Q: The target is TusB from Marinomonas, whose surface mixes greasy side chains with charged ones. How does an antibody Fv cover the first kind without leaving the second cut off from water and unpaired?

The target sequence is: MQLHQLNQHTYSETIEETWRHSLQKGDALVLIEEAILRTIHQKKMLKSLIEKQGISLYYLQADAQAYGLTPDIGCALDDTQWVGITLRADSNISW

The starting Fv is: VH: EVQLVESGGGLVKPGGSLRLSCAASGFILSDYEMHWVRQTPEKRLEWVATIIRKGDYTYFPDSVKGRFTISRDNAKNSLYLQMNSLRAEDTAVYYCARAYRFSSRTNAYALDVWGQGTTVTVSS VL: DIVMTQTPLSLSVTPGQPASISCKSSQRINPNFPFTSLNWYLQKPGQSPQLLIYYISNRASGVPDRFSGSGSGTDFTLKISRVEAEDVGVYYCMQDFVVRLTFGGGTKVEIK

A: That depends on which side chain sits where. Every structure and outcome here is a computed prediction, not a measurement. Numbering runs sequentially along each chain, with no antibody scheme, and "the template" means the best design so far.

Q: The first round is heavy-chain R101Y in CDR-H3. The starting design has no reliable placement on the target, so the arginine's contacts are unknown. Which direction does binding move?

A: Downward, by prediction, so the template stays. The variant cannot be placed either, which leaves no structural explanation.

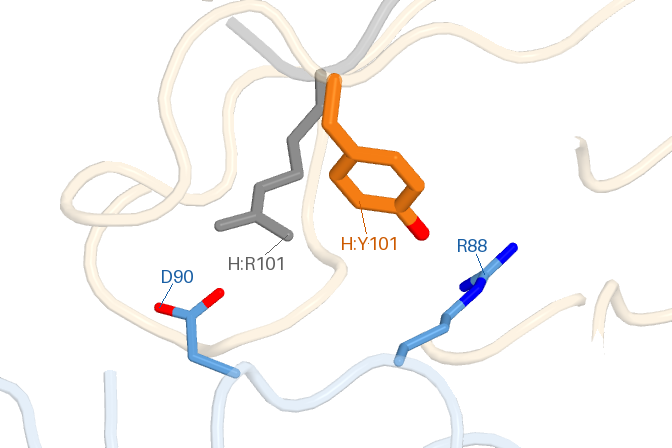
Heavy-chain R101Y is shown with the old side chain gray, the new one orange, and target R88 and D90 blue. Here and below, any dashes link polar atoms that lie close in one sampled model; only those that persist from model to model count as bonds in the text.

Q: Next is light-chain V98L in CDR-L3, again with no known contacts. Is binding lower or higher afterward?

A: Far higher in the prediction, and this becomes the template. The Fv now has a definite pose, with the leucine against target Y58 on a strand and Q81 on a helix. Its longer reach probably fills space between them that valine cannot.

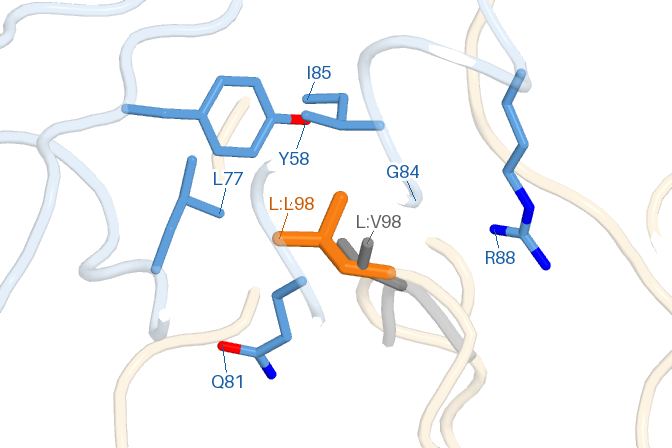
Light-chain V98L is shown with target Y58, L77, Q81 and I85.

Q: Light-chain R100, in the same loop, forms a salt bridge with target D78 and rests on Q81. What does R100P do to affinity?

A: It sharply lowers predicted affinity and is dropped. The complex no longer has a trustworthy pose. Proline cannot bond to the carboxylate and restricts the backbone, and either could be responsible.

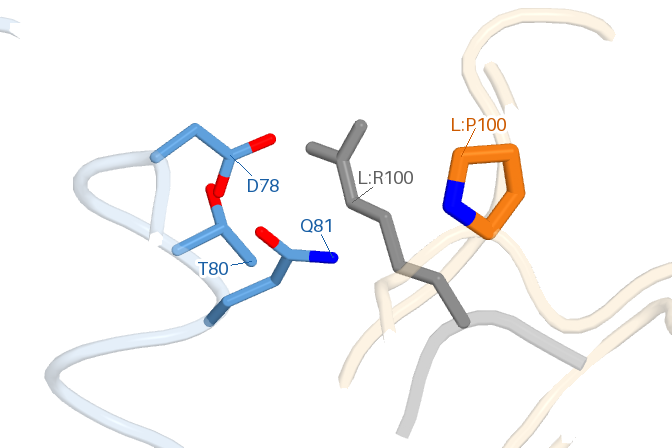
Light-chain R100P is laid onto the earlier pose beside target D78, T80 and Q81.

Q: Nearby, light-chain F97 lies against target Y58 and C75. Would you expect F97L to help the binder engage?

A: No, it is predicted to hinder engagement severely, so phenylalanine stays. The pose becomes uncertain again, which suggests that leucine cannot replace the broad, flat ring against these strands.

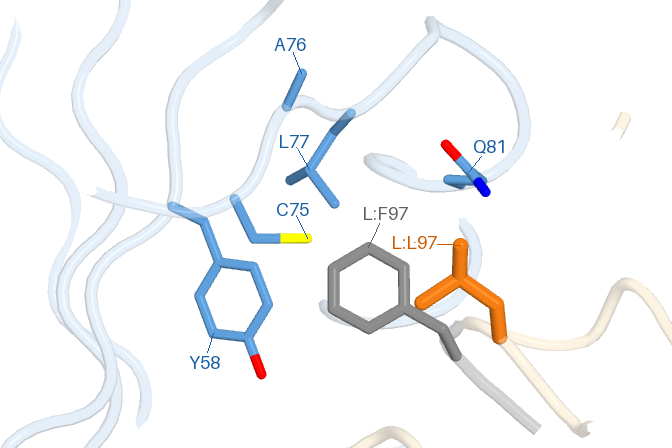
Light-chain F97L is shown with target Y58, C75, A76 and L77.

Q: Heavy-chain Y57 in CDR-H2 touches target L87, while N107 and Y109 in CDR-H3 touch target M1 and R88, respectively. How does Y57V+N107S+Y109F affect recognition?

A: Predicted recognition is essentially the same, and the template stands. Valine still meets target L87, phenylalanine keeps target R88, and serine switches to that arginine too. Neither tyrosine hydroxyl seems essential in this combination.

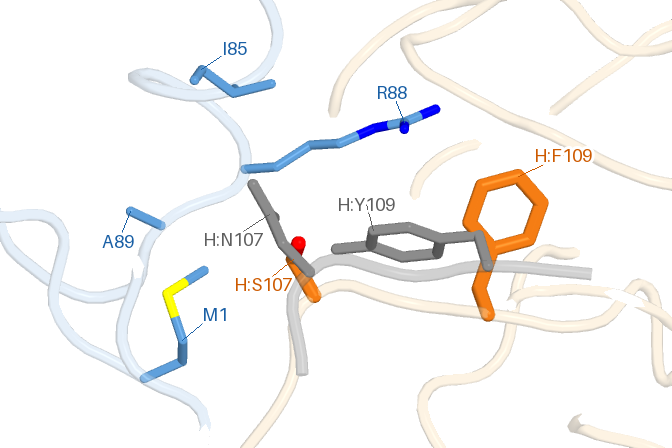
Heavy-chain N107S+Y109F is shown with target M1, I85, R88 and A89.

Q: Take heavy-chain A108Y+Y109F with light-chain P34A in CDR-L1. Of the old residues, only heavy-chain Y109 has a steady partner, target R88. How would this change the interaction?

A: It should strengthen it, according to the model, and all three enter the template. The pose shifts, and the light-chain A34 backbone hydrogen-bonds to target S56 and Y58. Light-chain F33 gains target C75 and light-chain F35 gains target M1 and L3, while light-chain N32 stops resting on target S56. Heavy-chain F109 keeps target R88, and heavy-chain Y108 finds no lasting partner. Replacing proline frees a backbone NH and may let the loop settle against the strand, but no substitution can be credited alone.

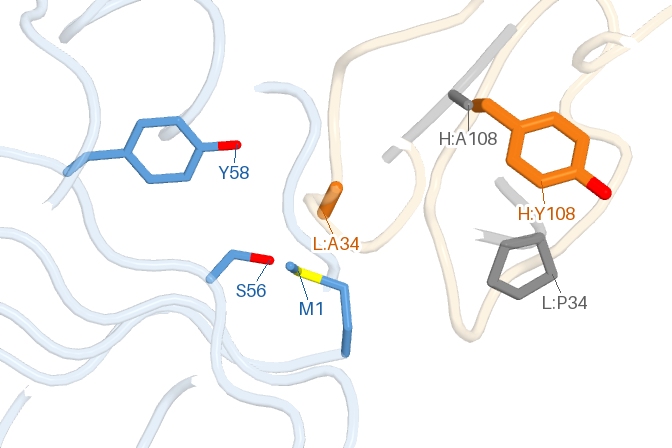
Light-chain P34A and heavy-chain A108Y are shown with target M1, S56 and Y58, the old binder laid onto the new pose.

Q: Now heavy-chain F109Y comes with light-chain V99E+R100Y. The phenylalanine touches target R88, the valine target G84 and R88, and the arginine target D78 and Q81. Which way does binding move?

A: Downward, as computed, so none is kept. Yet the glutamate forms a salt bridge with target R88 and bonds to the I85 backbone, light-chain Y100 hydrogen-bonds to target D78, and heavy-chain Y109 retains target R88. Elsewhere, light-chain F35 loses target A89 and light-chain L98 loses target I85. Burying glutamate may cost more than its bonds repay, though this round cannot separate the causes.

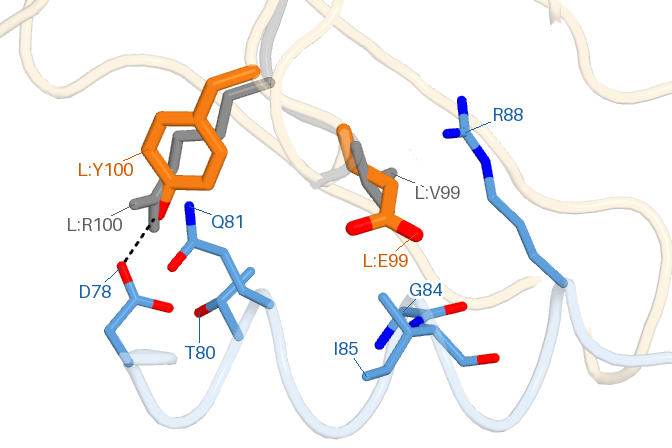
Light-chain V99E+R100Y is shown with target D78, Q81, G84, I85 and R88.

Q: Heavy-chain N107 touches target M1 and bonds to the R88 backbone. In CDR-L3, light-chain D96 pairs with target R88, and light-chain V99 sits on target G84 and R88. Is binding lower or higher after heavy-chain N107T with light-chain D96E+V99I?

A: Lower, by prediction, and the template is unchanged. Threonine contacts target M1, R88 and A89 without that hydrogen bond, glutamate keeps the salt bridge, and isoleucine adds target Q81. The pose shifts, gaining contacts along target S56 to Y58 while CDR-H2 loses target V83 and G84. That may be a poor exchange.

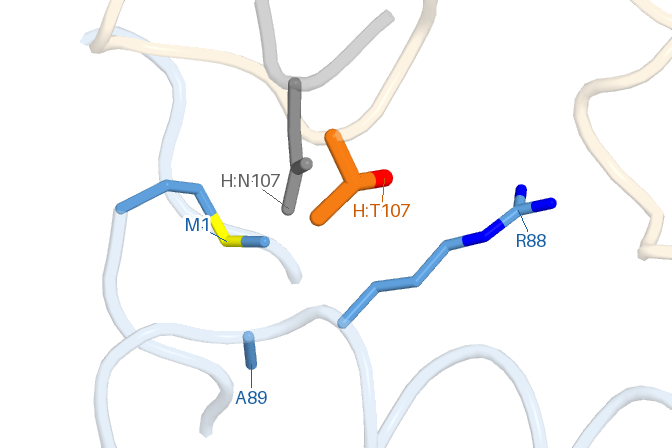
Heavy-chain N107T is shown with target M1, R88 and A89.

Q: Heavy-chain S104 in CDR-H3 only grazes target M1 and D90. What does S104G do to affinity?

A: It lowers modelled affinity, so serine stays. Glycine makes no steady contact, and light-chain L98 loses target I85. The local contacts do little to explain the loss.

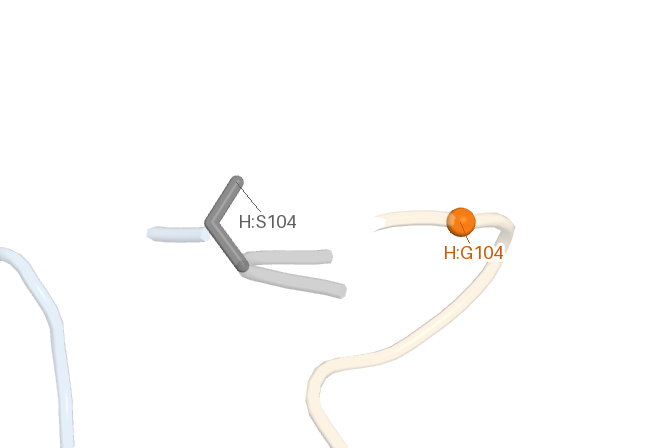
Heavy-chain S104G is shown with the old binder laid onto the new pose and no target residue close enough to draw.

Q: In CDR-H2, heavy-chain I52 touches target L87, and heavy-chain Y57 touches target V83 and L87. Heavy-chain Y59 meets target T80 and G84, bonding to the latter's backbone. Would you expect I52L+Y57F+Y59I to help?

A: Yes, it is predicted to help, and the set joins the template. Leucine covers target G84 and L87, phenylalanine spans target T80, V83 and L87, and isoleucine keeps only target T80. Nonpolar fit along this helix apparently outweighs the lost hydrogen bond, though each substitution's share is unknown.

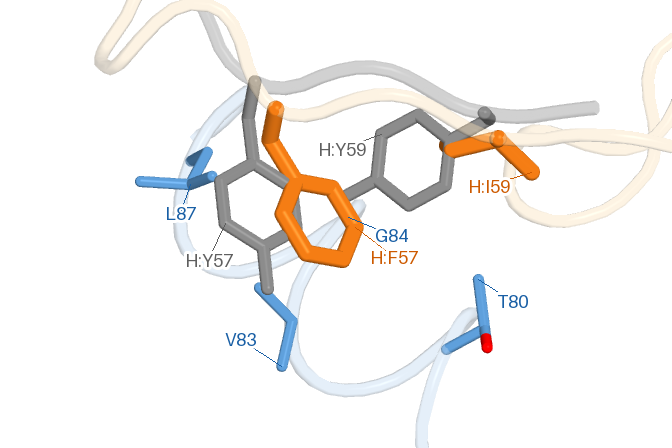
Heavy-chain Y57F+Y59I is shown with target T80, V83, G84 and L87.

Q: Light-chain V99 still rests on target G84 and R88. Can you explain the effect of V99H on recognition?

A: Predicted recognition suffers badly, and valine stays. Histidine hydrogen-bonds to target R88 and the G84 backbone, but its surroundings rearrange: heavy-chain L52 gives up target G84 to heavy-chain F57, heavy-chain K54 loses target L87, and light-chain F35 loses target A89. A helical glycine allows close approach, so a larger, polar ring probably crowds this spot.

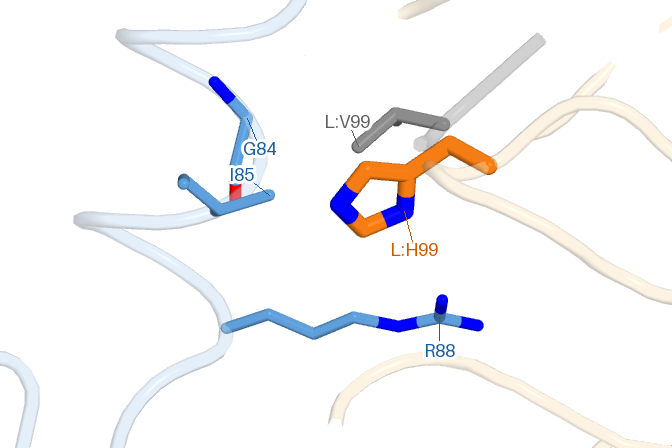
Light-chain V99H is shown with target G84, I85 and R88.

Q: Light-chain F35 in CDR-L1 contacts target M1, L3, Y58, I85, R88 and A89. How would F35I change the interaction?

A: The model suggests it likely wouldn't change its strength, and the template keeps phenylalanine. Isoleucine has no steady contact, and light-chain A34 loses its backbone bonds. In the shifted pose, however, heavy-chain R105 bonds to target Q24, and heavy-chain N107 to the backbone of target I85 and A89, which may compensate.

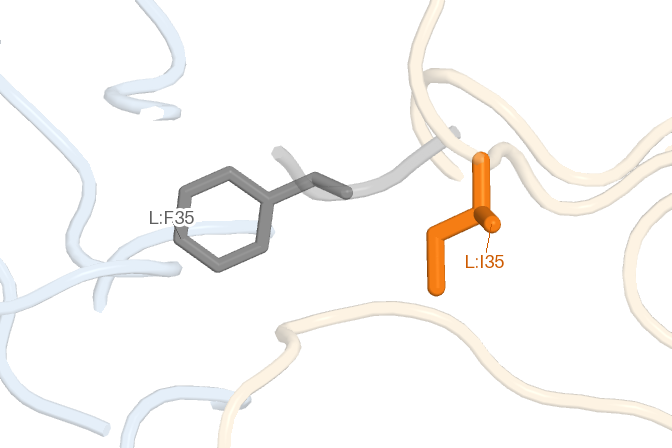
Light-chain F35I is shown with the old binder laid onto the new pose and no target residue near enough to draw.

Q: Light-chain R100 retains its salt bridge with target D78 and its contact with Q81. Which direction does binding move with R100Y alone?

A: Steeply upward in the prediction, making this the template. Tyrosine hydrogen-bonds to target D78 and lies against D78, T80 and Q81. Light-chain N32, F33 and V99 gain contacts, while heavy-chain F57 and light-chain F35 shed some. The ring plausibly covers more surface while still satisfying the carboxylate. Its earlier setback therefore probably comes from the accompanying substitutions, although the template also differs.

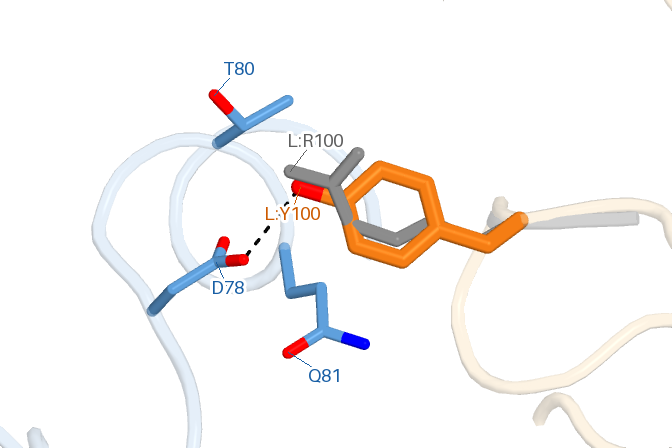
Light-chain R100Y is shown with target D78, T80 and Q81.

Q: Heavy-chain S104 now shares a backbone-to-backbone hydrogen bond with target M1. Is binding lower or higher after S104G on this template?

A: Neither; predicted binding is about the same, and serine remains. Glycine loses the contact, but heavy-chain R101 bonds to the target R88 backbone and heavy-chain T106 reaches target M1. Those neighbours may make up the difference this time.

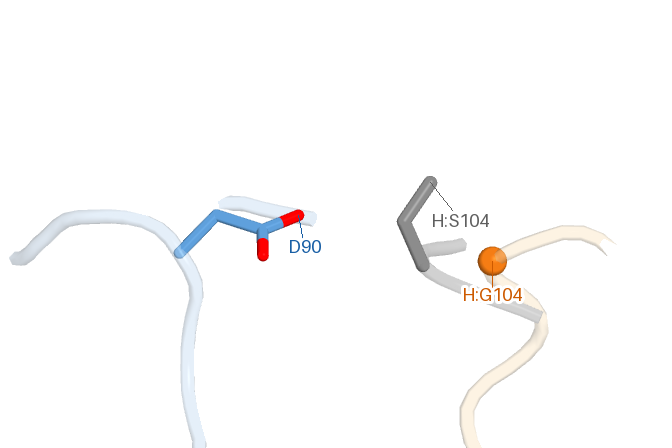
Heavy-chain S104G is shown with target D90.

Q: Heavy-chain F57 touches target V83 and L87, light-chain L98 touches target Y58, Q81 and I85, and light-chain Y100 covers target D78, T80 and Q81. What does heavy-chain F57V with light-chain L98I+Y100W do to affinity?

A: It lowers computed affinity, so the template holds. Tryptophan preserves tyrosine's contacts, but valine loses target V83, isoleucine trades target I85 for L77, and heavy-chain L52 leaves target G84. Thinner coverage of the helix is a possible cause, with no single substitution isolated.

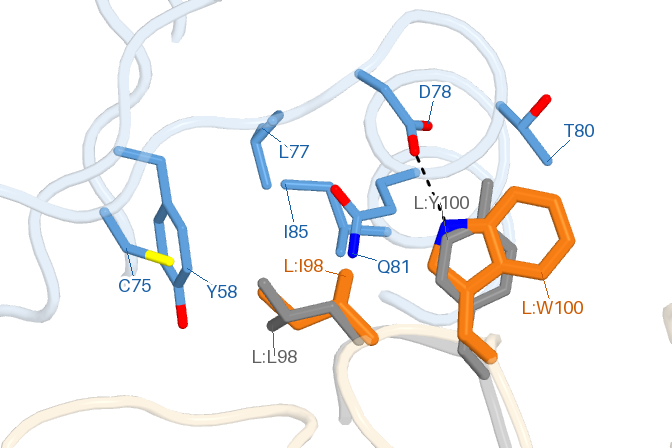
Light-chain L98I+Y100W is shown with target Y58, L77, D78, Q81 and I85.

Q: Which design comes out best overall?

A: The one carrying heavy-chain I52L+Y57F+Y59I+A108Y+Y109F and light-chain P34A+V98L+R100Y. It has a confidently modelled interface and is predicted to bind far better than the start.

Its sequence is: VH: EVQLVESGGGLVKPGGSLRLSCAASGFILSDYEMHWVRQTPEKRLEWVATILRKGDFTIFPDSVKGRFTISRDNAKNSLYLQMNSLRAEDTAVYYCARAYRFSSRTNYFALDVWGQGTTVTVSS VL: DIVMTQTPLSLSVTPGQPASISCKSSQRINPNFAFTSLNWYLQKPGQSPQLLIYYISNRASGVPDRFSGSGSGTDFTLKISRVEAEDVGVYYCMQDFLVYLTFGGGTKVEIK

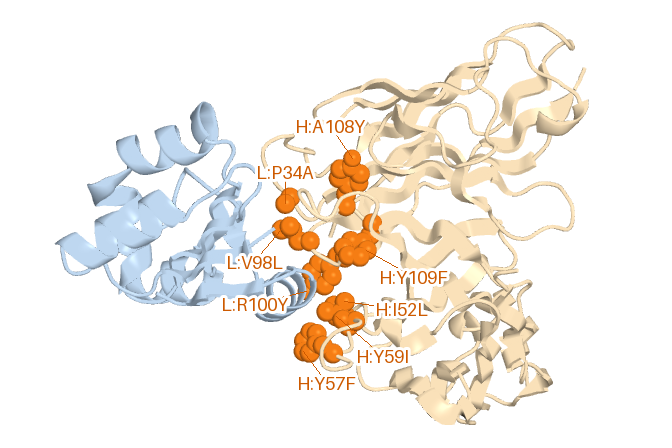
The whole final complex shows the target in pale blue, the binder in pale orange, and side chains that differ from the start as orange spheres.

Q: What does this target want from a binder?

A: The predictions favor close packing along the target helix from T80 to R88 and the neighbouring strands. The light chain supplies an aromatic ring at 97, leucine at 98, compact valine at 99 over target G84, and tyrosine at 100 against target D78. With support only from grouped substitutions, they also favor nonpolar heavy-chain residues at 52, 57 and 59, and a light-chain backbone at 34 free to hydrogen-bond. The target's charges have partners in the final model: R88 pairs with heavy-chain E33 and light-chain D96, and target D90 with heavy-chain R101.

On the light chain, the predictions argue against proline at 100, leucine in place of the ring at 97, and larger or polar residues at 99, even when these add hydrogen bonds.